The surface this antibody fragment covers is helical, with acidic and basic side chains set among small hydrophobic ones and a phenylalanine. It belongs to a bacterial DUF2007 domain-containing protein.

The target sequence: MKELFRSNDPVRMSAATSLLEAEGIVTFQMDQHMSVLEGSIGVLPARLMVADRDEFAARAILRDTGLDD

The starting heavy and light variable domains: VH: EVQLVESGGDLVKPGGSLKLSCAASGFNVNEYWMSWVRQTPDKRLEWVATIPRGSGTTYYPDTVKGRFTISRDNAKNTLYLQMSSLKSEDTAMYYCTRDLFDDGIYTGAFDYWGQGTSVTVSS VL: NIMMTQSPSSLAVSAGEKVTMNCKSSQSLLEKDTGKNYLAWYQQKPGQSPKLLIYWASNRDSGVPDRFTGSGSGTDFTLTISSVQTEDLAVYYCHQSYSLSGQTFGGGTKLEIK

This is the structural model for those sequences.
């Protein structure tokens, strides 16, 4: 699995997911776990993930559409 | 053994249509990114179409967008290029290509090429 | 579009000599997150279809002799043949796939053997 980007913006996450899946690329959204060492907890950004074989295409598609970092 | 065999090249008049075929063996066309690349009489190579694995969006340069359509028939293991509104600048040898897959990762490079099929657009 | 400029357009060498040819892109081909340059080199012998030599700027395709070496990054890339053989008579093309909808090839370098 390869991480394309992290975001807590649900609009960006949904736009990227919809675009990549329209291109035939399966996406996975993974949340980061909270650290037990922290005294306060914030919302951690989700990770947008793809299979290794889809990394080339996914990054190129996101660049072409302006959804990359 | 991987093989790609193009067919359907012909002499056509400007404004005409032509459908090229690429019969594949040794792999399934639905599991790879496939492309068409043409070589013009001056020996320049030009990319003209890409179809991703699965049923995603197809890609074309502006020079052929709206006139050419890449497709595949998984049951026949065959790639196609439908060409319409043909122009003299479309005269070329047309190659079918497969994207190289290295350790589960598409590379954007073409590891297999067919022998080509010749298209001439002339009045 | 990303322009690909190859130099020289042609050269002639004797068998056993070292050959270097260059490919320059108008934009960087380096994908920063992966560290890969989306540049490939192809060999086309007379009367034949192109054959892949190098992908990701420096990776040899299966079965390519180790006398072929790709190097460079970003905008400047080199194909080197350390000891040219008579069967290396061909035109060599570079190709970028950094732009999925705008893939382009260089104009080619013709290698002749004296």

We number residues sequentially along each chain, without a standard antibody scheme. Every structure and binding effect here is computed, so however believable it looks, none has been measured. We compare each mutant with the baseline, meaning the best design so far. That begins as the starting design, which the prediction cannot place reliably on the target.

## Heavy 106

We begin in CDR-H3 with heavy Y106->L, exchanging an aromatic ring for a branched aliphatic side chain. With the binding mode unsettled, we cannot say what the tyrosine touches.

The mutant scores about level with the baseline, which we keep. Its placement is just as uncertain, so we learn little about this position's chemistry.

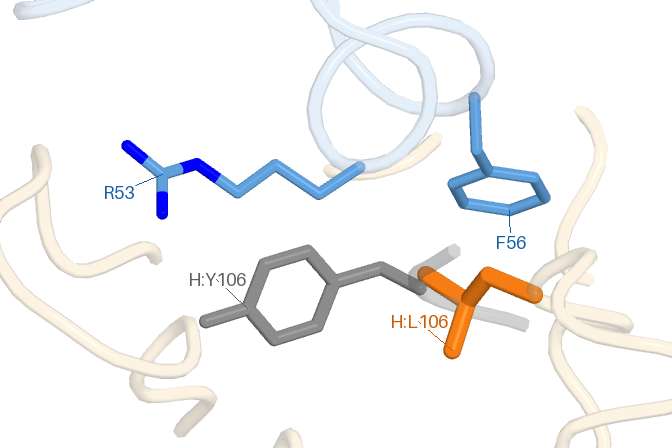
Heavy Y106->L with target R53 and F56; in all close-ups the old side chain is gray, the new one orange and the target's residues blue. Each close-up shows one of several predicted models, with close polar atoms joined by dashes; the text counts only contacts that most of the models share.

## Light 98

Light Y98->N puts a small amide in CDR-L3, replacing another tyrosine with no assignable partner.

Predicted affinity decreases, and we stay with the starting design. There is still no dependable complex to inspect. Losing aromatic surface may matter, but we have no contacts to support that idea.

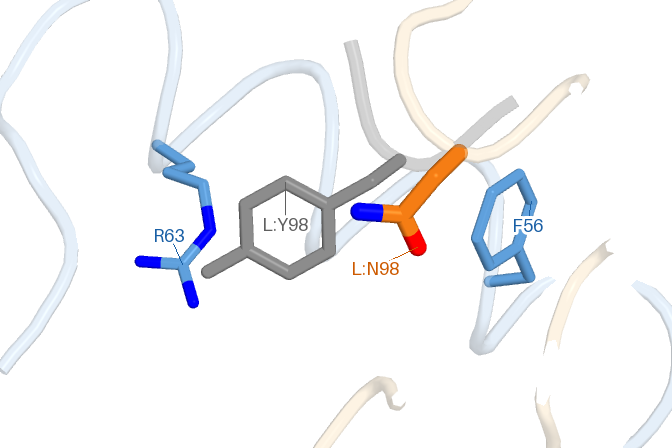
Light Y98->N, shown with target F56 and R63.

## Light 33 and 38

In CDR-L1, light D33->E + Y38->F lengthens an acidic side chain and removes a ring hydroxyl. Neither original residue has contacts we can trust.

The modelled interaction gets much stronger, and this becomes the baseline. A defined complex now appears: light E33 lies against target R59 and forms a salt bridge with it, while light F38 meets target F56 and A60. Glutamate's extra reach plausibly suits the arginine, and phenylalanine suits a nonpolar patch. Since the substitutions arrive together, we cannot credit either alone.

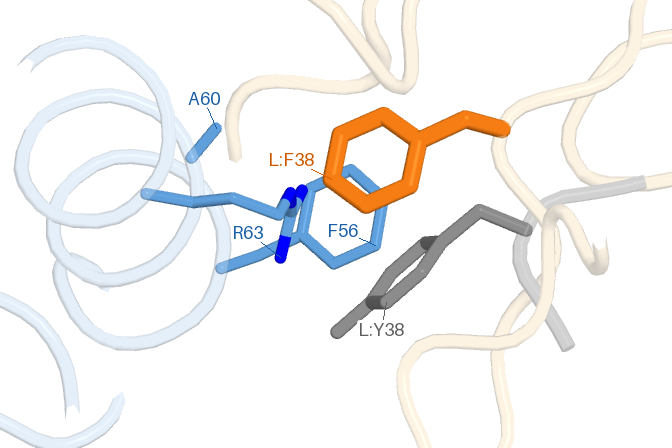
Light Y38->F, shown with target F56, A60 and R63.

## Heavy 105

Heavy I105->S makes a hydrophobic CDR-H3 residue small and polar. The isoleucine rests against target R53.

This mutant scores above the baseline, and we carry it forward. The serine hydrogen-bonds to the backbone of target R53. Elsewhere, heavy W33 gains contact with target A57 and heavy Y106 with target A60, while light E31 loses target F56 and light F38 loses target A60. Removing the branched side chain may let the heavy loops settle more favorably, so the hydrogen bond need not be the whole explanation.

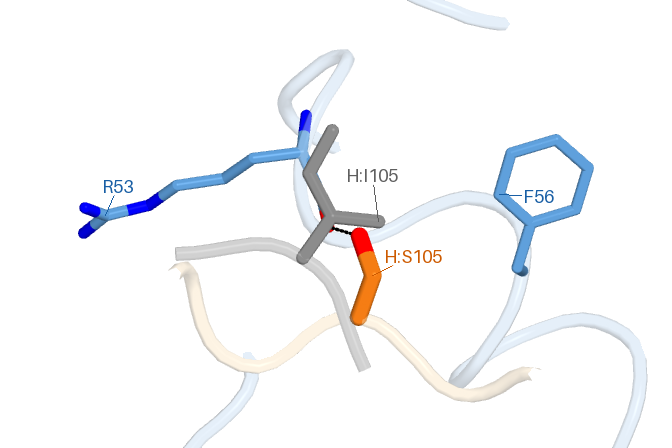
Heavy I105->S, shown with target R53 and F56.

## Light 31

Light E31->D keeps the negative charge but shortens the side chain by one carbon. This CDR-L1 glutamate lies along target R59 and makes a salt bridge with target R63.

The substitution is predicted to be severely damaging, so glutamate stays. The mutant no longer has a reliable position on the target. Aspartate probably cannot both lie along one arginine and reach the other, a reminder that conserving charge does not conserve geometry.

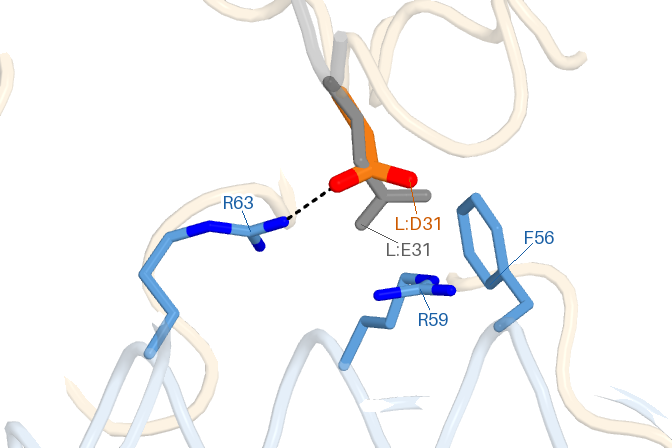
Light E31->D, shown with target F56, R59 and R63.

## Light 34

Further along that loop, light T34->Y replaces a compact residue with a large aromatic one. The threonine sits against target E55 and F56.

Predicted affinity decreases sharply, and we drop the mutant. Again the binding mode becomes uncertain. We cannot see what the tyrosine does, but a reasonable inference is that the space beside the helix is too tight for it.

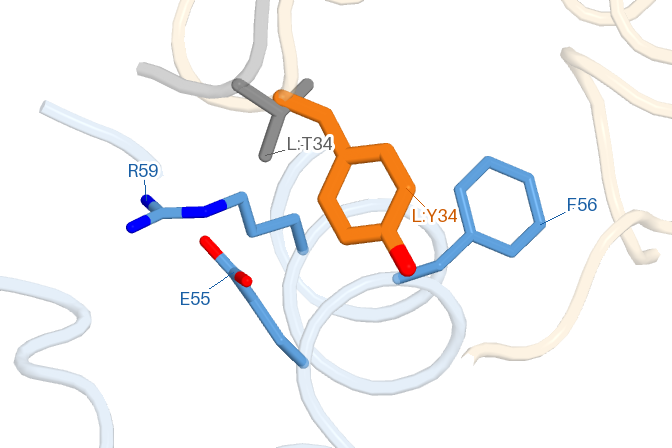
Light T34->Y, shown with target E55, F56 and R59.

## Light 36

Light K36->W, also in CDR-L1, trades a flexible, charged side chain for a rigid indole. The lysine is in contact with target F56.

The mutant scores far below the baseline and is set aside. Tryptophan still touches target F56, so the contacts do not explain the loss. Lysine's slender shape or its charge may be important, and an aromatic partner is no automatic improvement for a phenylalanine.

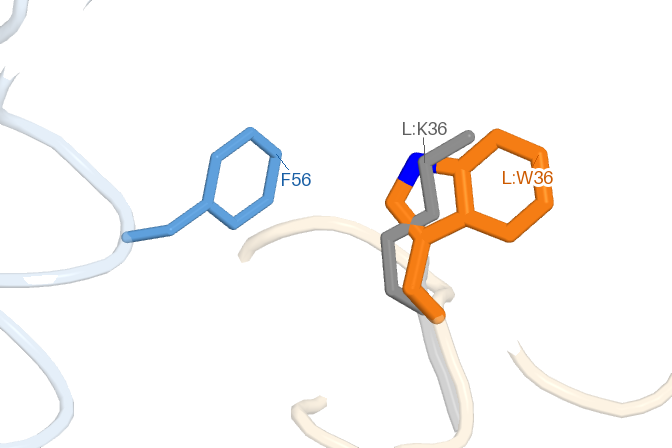
Light K36->W, shown with target F56.

## Heavy 105 with an amide

Heavy S105->N tries a somewhat larger polar residue where serine hydrogen-bonds to the backbone of target R53.

The substitution is predicted to be tolerated, with no clear gain, so we keep serine. Asparagine gives up the hydrogen bond and leans on target F56. One contact seems to compensate for the other, suggesting that this bond is replaceable.

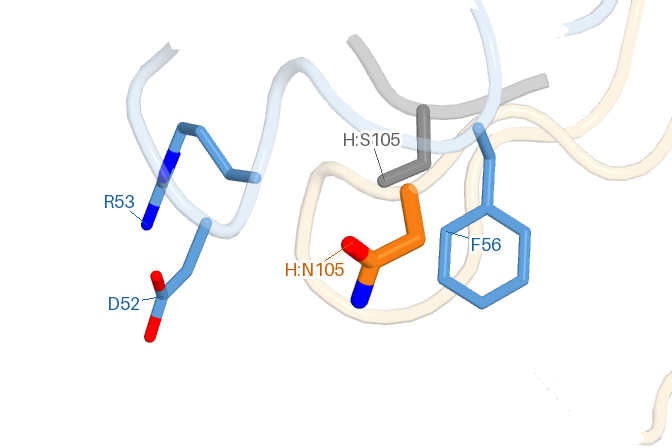
Heavy S105->N, shown with target D52, R53 and F56.

## Heavy 33 and 59

Heavy W33->I + Y59->A removes aromatic rings from CDR-H1 and CDR-H2. The tryptophan covers target A57 and I61, and the tyrosine hydrogen-bonds to target E23.

The modelled interaction gets much weaker, and the baseline stands. The binder shifts, with heavy I33 touching target F56 and heavy A59 lacking a consistent partner. Heavy Y106 loses target A57 and A60, and light T34 loses target F56 while gaining target R59. Light E31 gains a salt bridge to target R59 and light S99 a hydrogen bond to target D64. These apparently cannot replace the lost hydrophobic fit, though we cannot divide the blame between the substitutions.

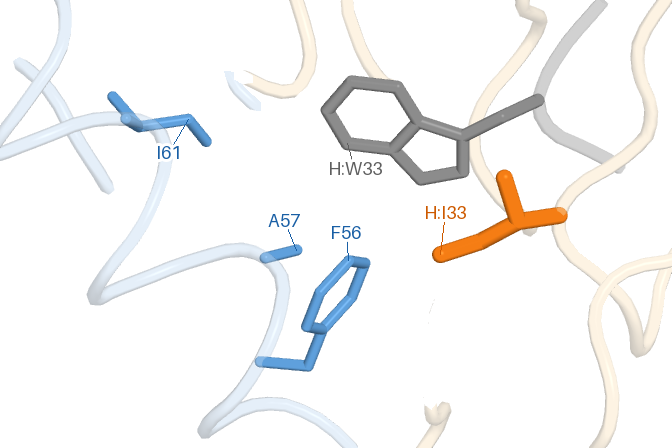
Heavy W33->I, shown with target F56, A57 and I61.

## Heavy 107

Heavy T107->F adds a ring to CDR-H3, at a threonine that makes no lasting contact with the target.

Predicted affinity is essentially unchanged, and we retain threonine. The phenylalanine finds no regular partner either. Extra hydrophobic surface presumably offers little unless it lands on the target.

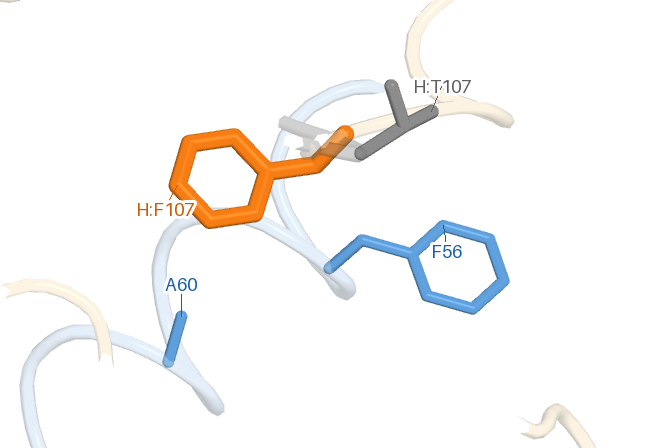
Heavy T107->F, shown with target F56 and A60.

## Heavy 59

Heavy Y59->K places a positive charge where the tyrosine hydrogen-bonds to target E23.

This is expected to hurt binding, so tyrosine remains. Lysine does form a salt bridge with target E23, and light E31 and F38 regain target F56 and A60, respectively. But heavy T57 loses its backbone and side-chain hydrogen bonds to target E23, and heavy W33 loses target A57. The new charge pair seems to disrupt an arrangement worth more than it supplies.

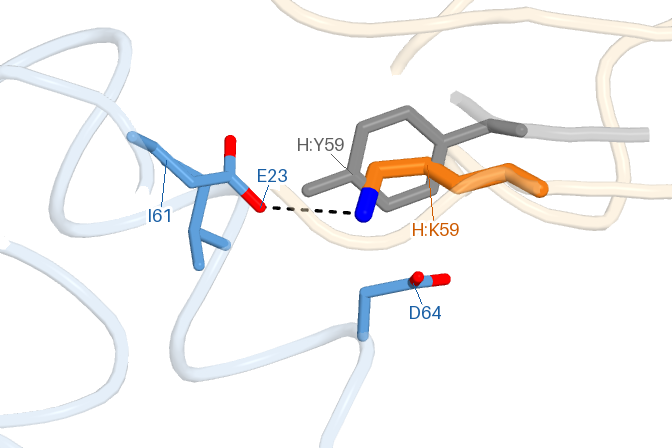
Heavy Y59->K, shown with target E23, I61 and D64.

## Heavy 105 with a charge

Heavy S105->R introduces a long, basic side chain. The serine it replaces is still hydrogen-bonded to the backbone of target R53.

Predicted affinity increases, giving us a new baseline. Arginine lies against target F56 in place of making that bond. Asparagine reaches the same ring without a gain, so contact alone is insufficient. Arginine's length and flat, charged tip may fit an aromatic ring better, although no specific cation–pi interaction is established.

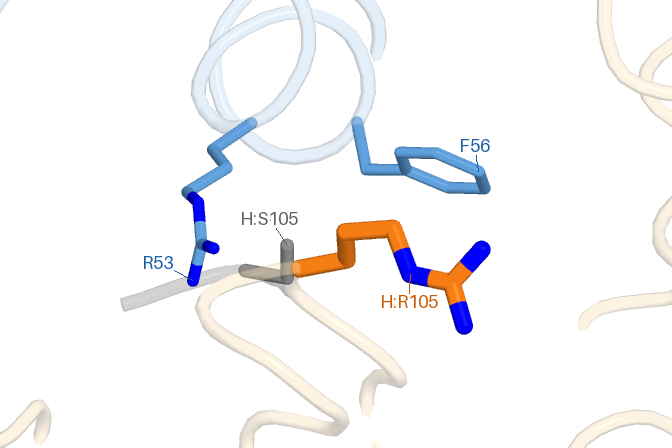
Heavy S105->R, shown with target R53 and F56.

## Heavy 33 and light 56

Heavy W33->Y + light W56->F swaps both tryptophans for smaller aromatics. The heavy one contacts target A57 and I61, and the light one, in CDR-L2, contacts target F56.

The pair scores well below the baseline, a large loss, and both tryptophans stay. Light F56 still meets target F56, but heavy Y33 leaves the hydrophobic patch to hydrogen-bond with target E23. Heavy G56 and T57 lose their backbone hydrogen bonds to that glutamate, while heavy Y59 trades contact with target D64 for a bond to it.

A new salt bridge between heavy R53 and target D54, and contact between light F38 and target F56, do not compensate. Uncovering the patch and rearranging the bonds around target E23 are plausible causes, but neither substitution is isolated.

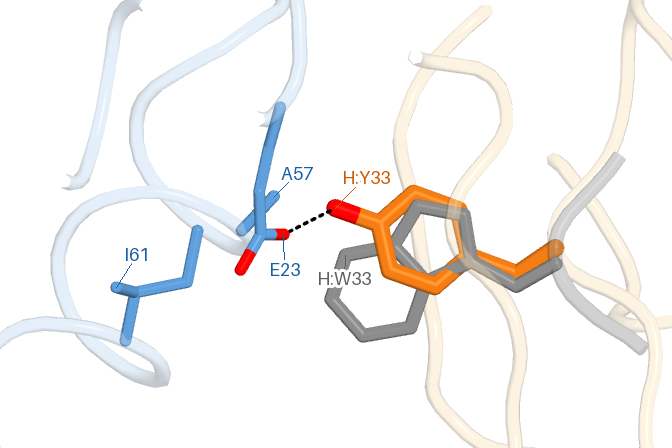
Heavy W33->Y, shown with target E23, A57 and I61.

## Heavy 54

Heavy G54->N adds a side chain in CDR-H2, where glycine only grazes target A22 and E23.

The modelled interaction is about as strong as before, so we leave glycine in place. Asparagine rests against target E23. There appears to be room at this edge, but little reward for filling it with an amide.

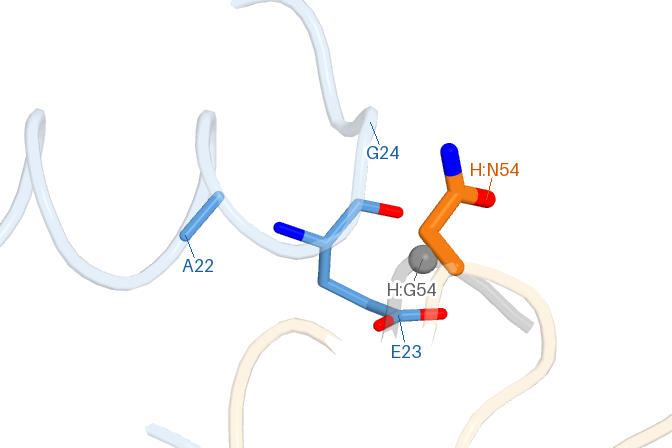
Heavy G54->N, shown with target A22, E23 and G24.

## Light 99

Light S99->L makes a CDR-L3 position larger and hydrophobic. The serine has only marginal contact with target D64.

The mutant scores on a par with the baseline and is not adopted. Leucine reaches target R63, but lying beside a charged surface residue may bury too little nonpolar area to matter.

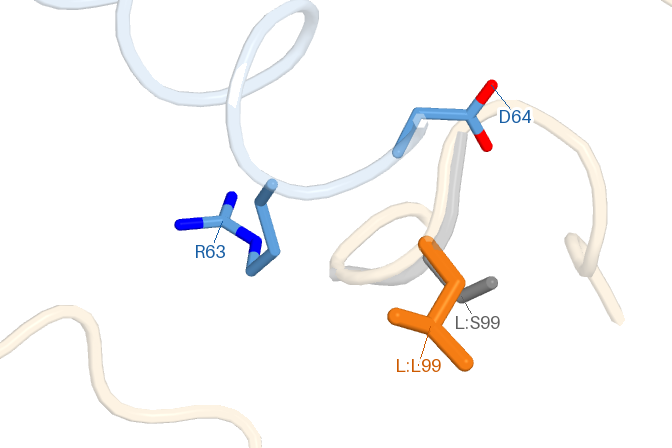
Light S99->L, shown with target R63 and D64.

## Heavy 52 and light 34

Heavy P52->K + light T34->M brings in long, flexible side chains. The CDR-H2 proline sits against target E23, and the threonine against target E55 and F56.

Together they are predicted to be very damaging, and we keep neither. The complex loses its defined arrangement. Methionine may crowd light 34, as we suspected of tyrosine, while losing proline may reshape the loop that holds target E23. Either or both could be responsible.

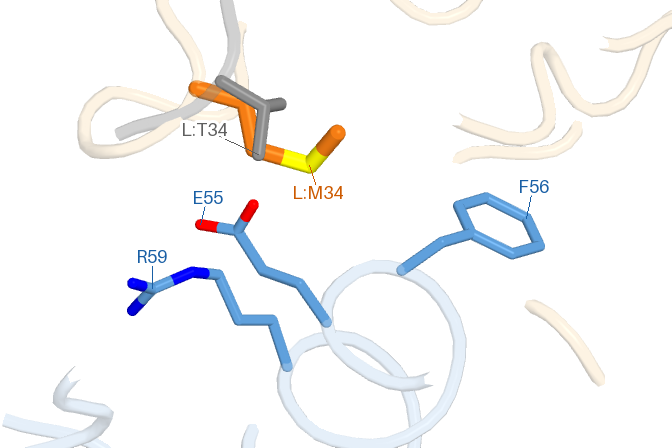
Light T34->M, shown with target E55, F56 and R59.

## Heavy 104

Heavy G104->L adds bulk to CDR-H3 at a glycine that just brushes target R53.

The mutant scores below the baseline, so glycine stays. Leucine makes fuller contact with target R53, but light E33 loses its salt bridge to target R59. Added bulk or reduced backbone freedom may nudge the binder enough to disturb the other chain.

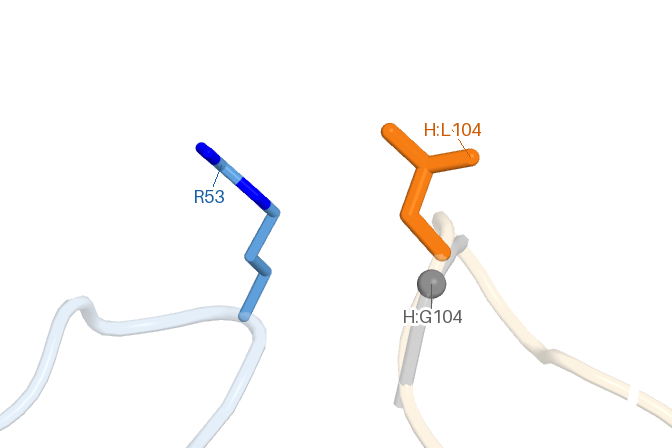
Heavy G104->L, shown with target R53.

## What this target wants

The best design overall is the baseline produced by heavy S105->R. Relative to the start it carries heavy I105->R + light D33->E + light Y38->F, scores far higher, and has a confidently predicted interface.

Its sequences: VH: EVQLVESGGDLVKPGGSLKLSCAASGFNVNEYWMSWVRQTPDKRLEWVATIPRGSGTTYYPDTVKGRFTISRDNAKNTLYLQMSSLKSEDTAMYYCTRDLFDDGRYTGAFDYWGQGTSVTVSS VL: NIMMTQSPSSLAVSAGEKVTMNCKSSQSLLEKETGKNFLAWYQQKPGQSPKLLIYWASNRDSGVPDRFTGSGSGTDFTLTISSVQTEDLAVYYCHQSYSLSGQTFGGGTKLEIK

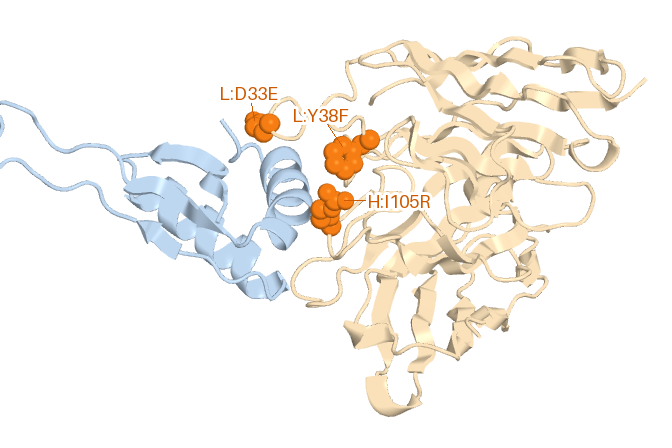
The whole final complex, with the target pale blue, the binder pale orange, and side chains that differ from the start as orange spheres.

The predictions favor surrounding target F56 with mixed chemistry: arginine at heavy 105, aromatics at heavy 106 and light 56, lysine at light 36 and a compact threonine at light 34. Beside it, they favor broad rings over the small hydrophobic residues, with heavy W33 on target A57 and I61, and heavy Y106 on target A57 and A60.

They also favor acids with enough reach, light E31 for target R63 and light E33 for target R59, the latter tested only together with light F38. Heavy D103 pairs with target R53. Target E23 is held by the backbone of heavy S55, G56 and T57 and the hydroxyl of heavy T57, with heavy P52 alongside. Toward the helix end, light Y98 engages target R63, light L100 covers target I61 and D64, and light S101 hydrogen-bonds to target D64, which heavy Y59 also touches.

The predictions argue against shortening light 31, adding bulk at light 34, light 36 or heavy 104, and replacing the interface aromatics in the ways tried here, heavy Y106->L being uninformative. They give little reward for extra peripheral contacts, and they disfavor a new salt bridge that costs the existing hydrogen bonds to target E23.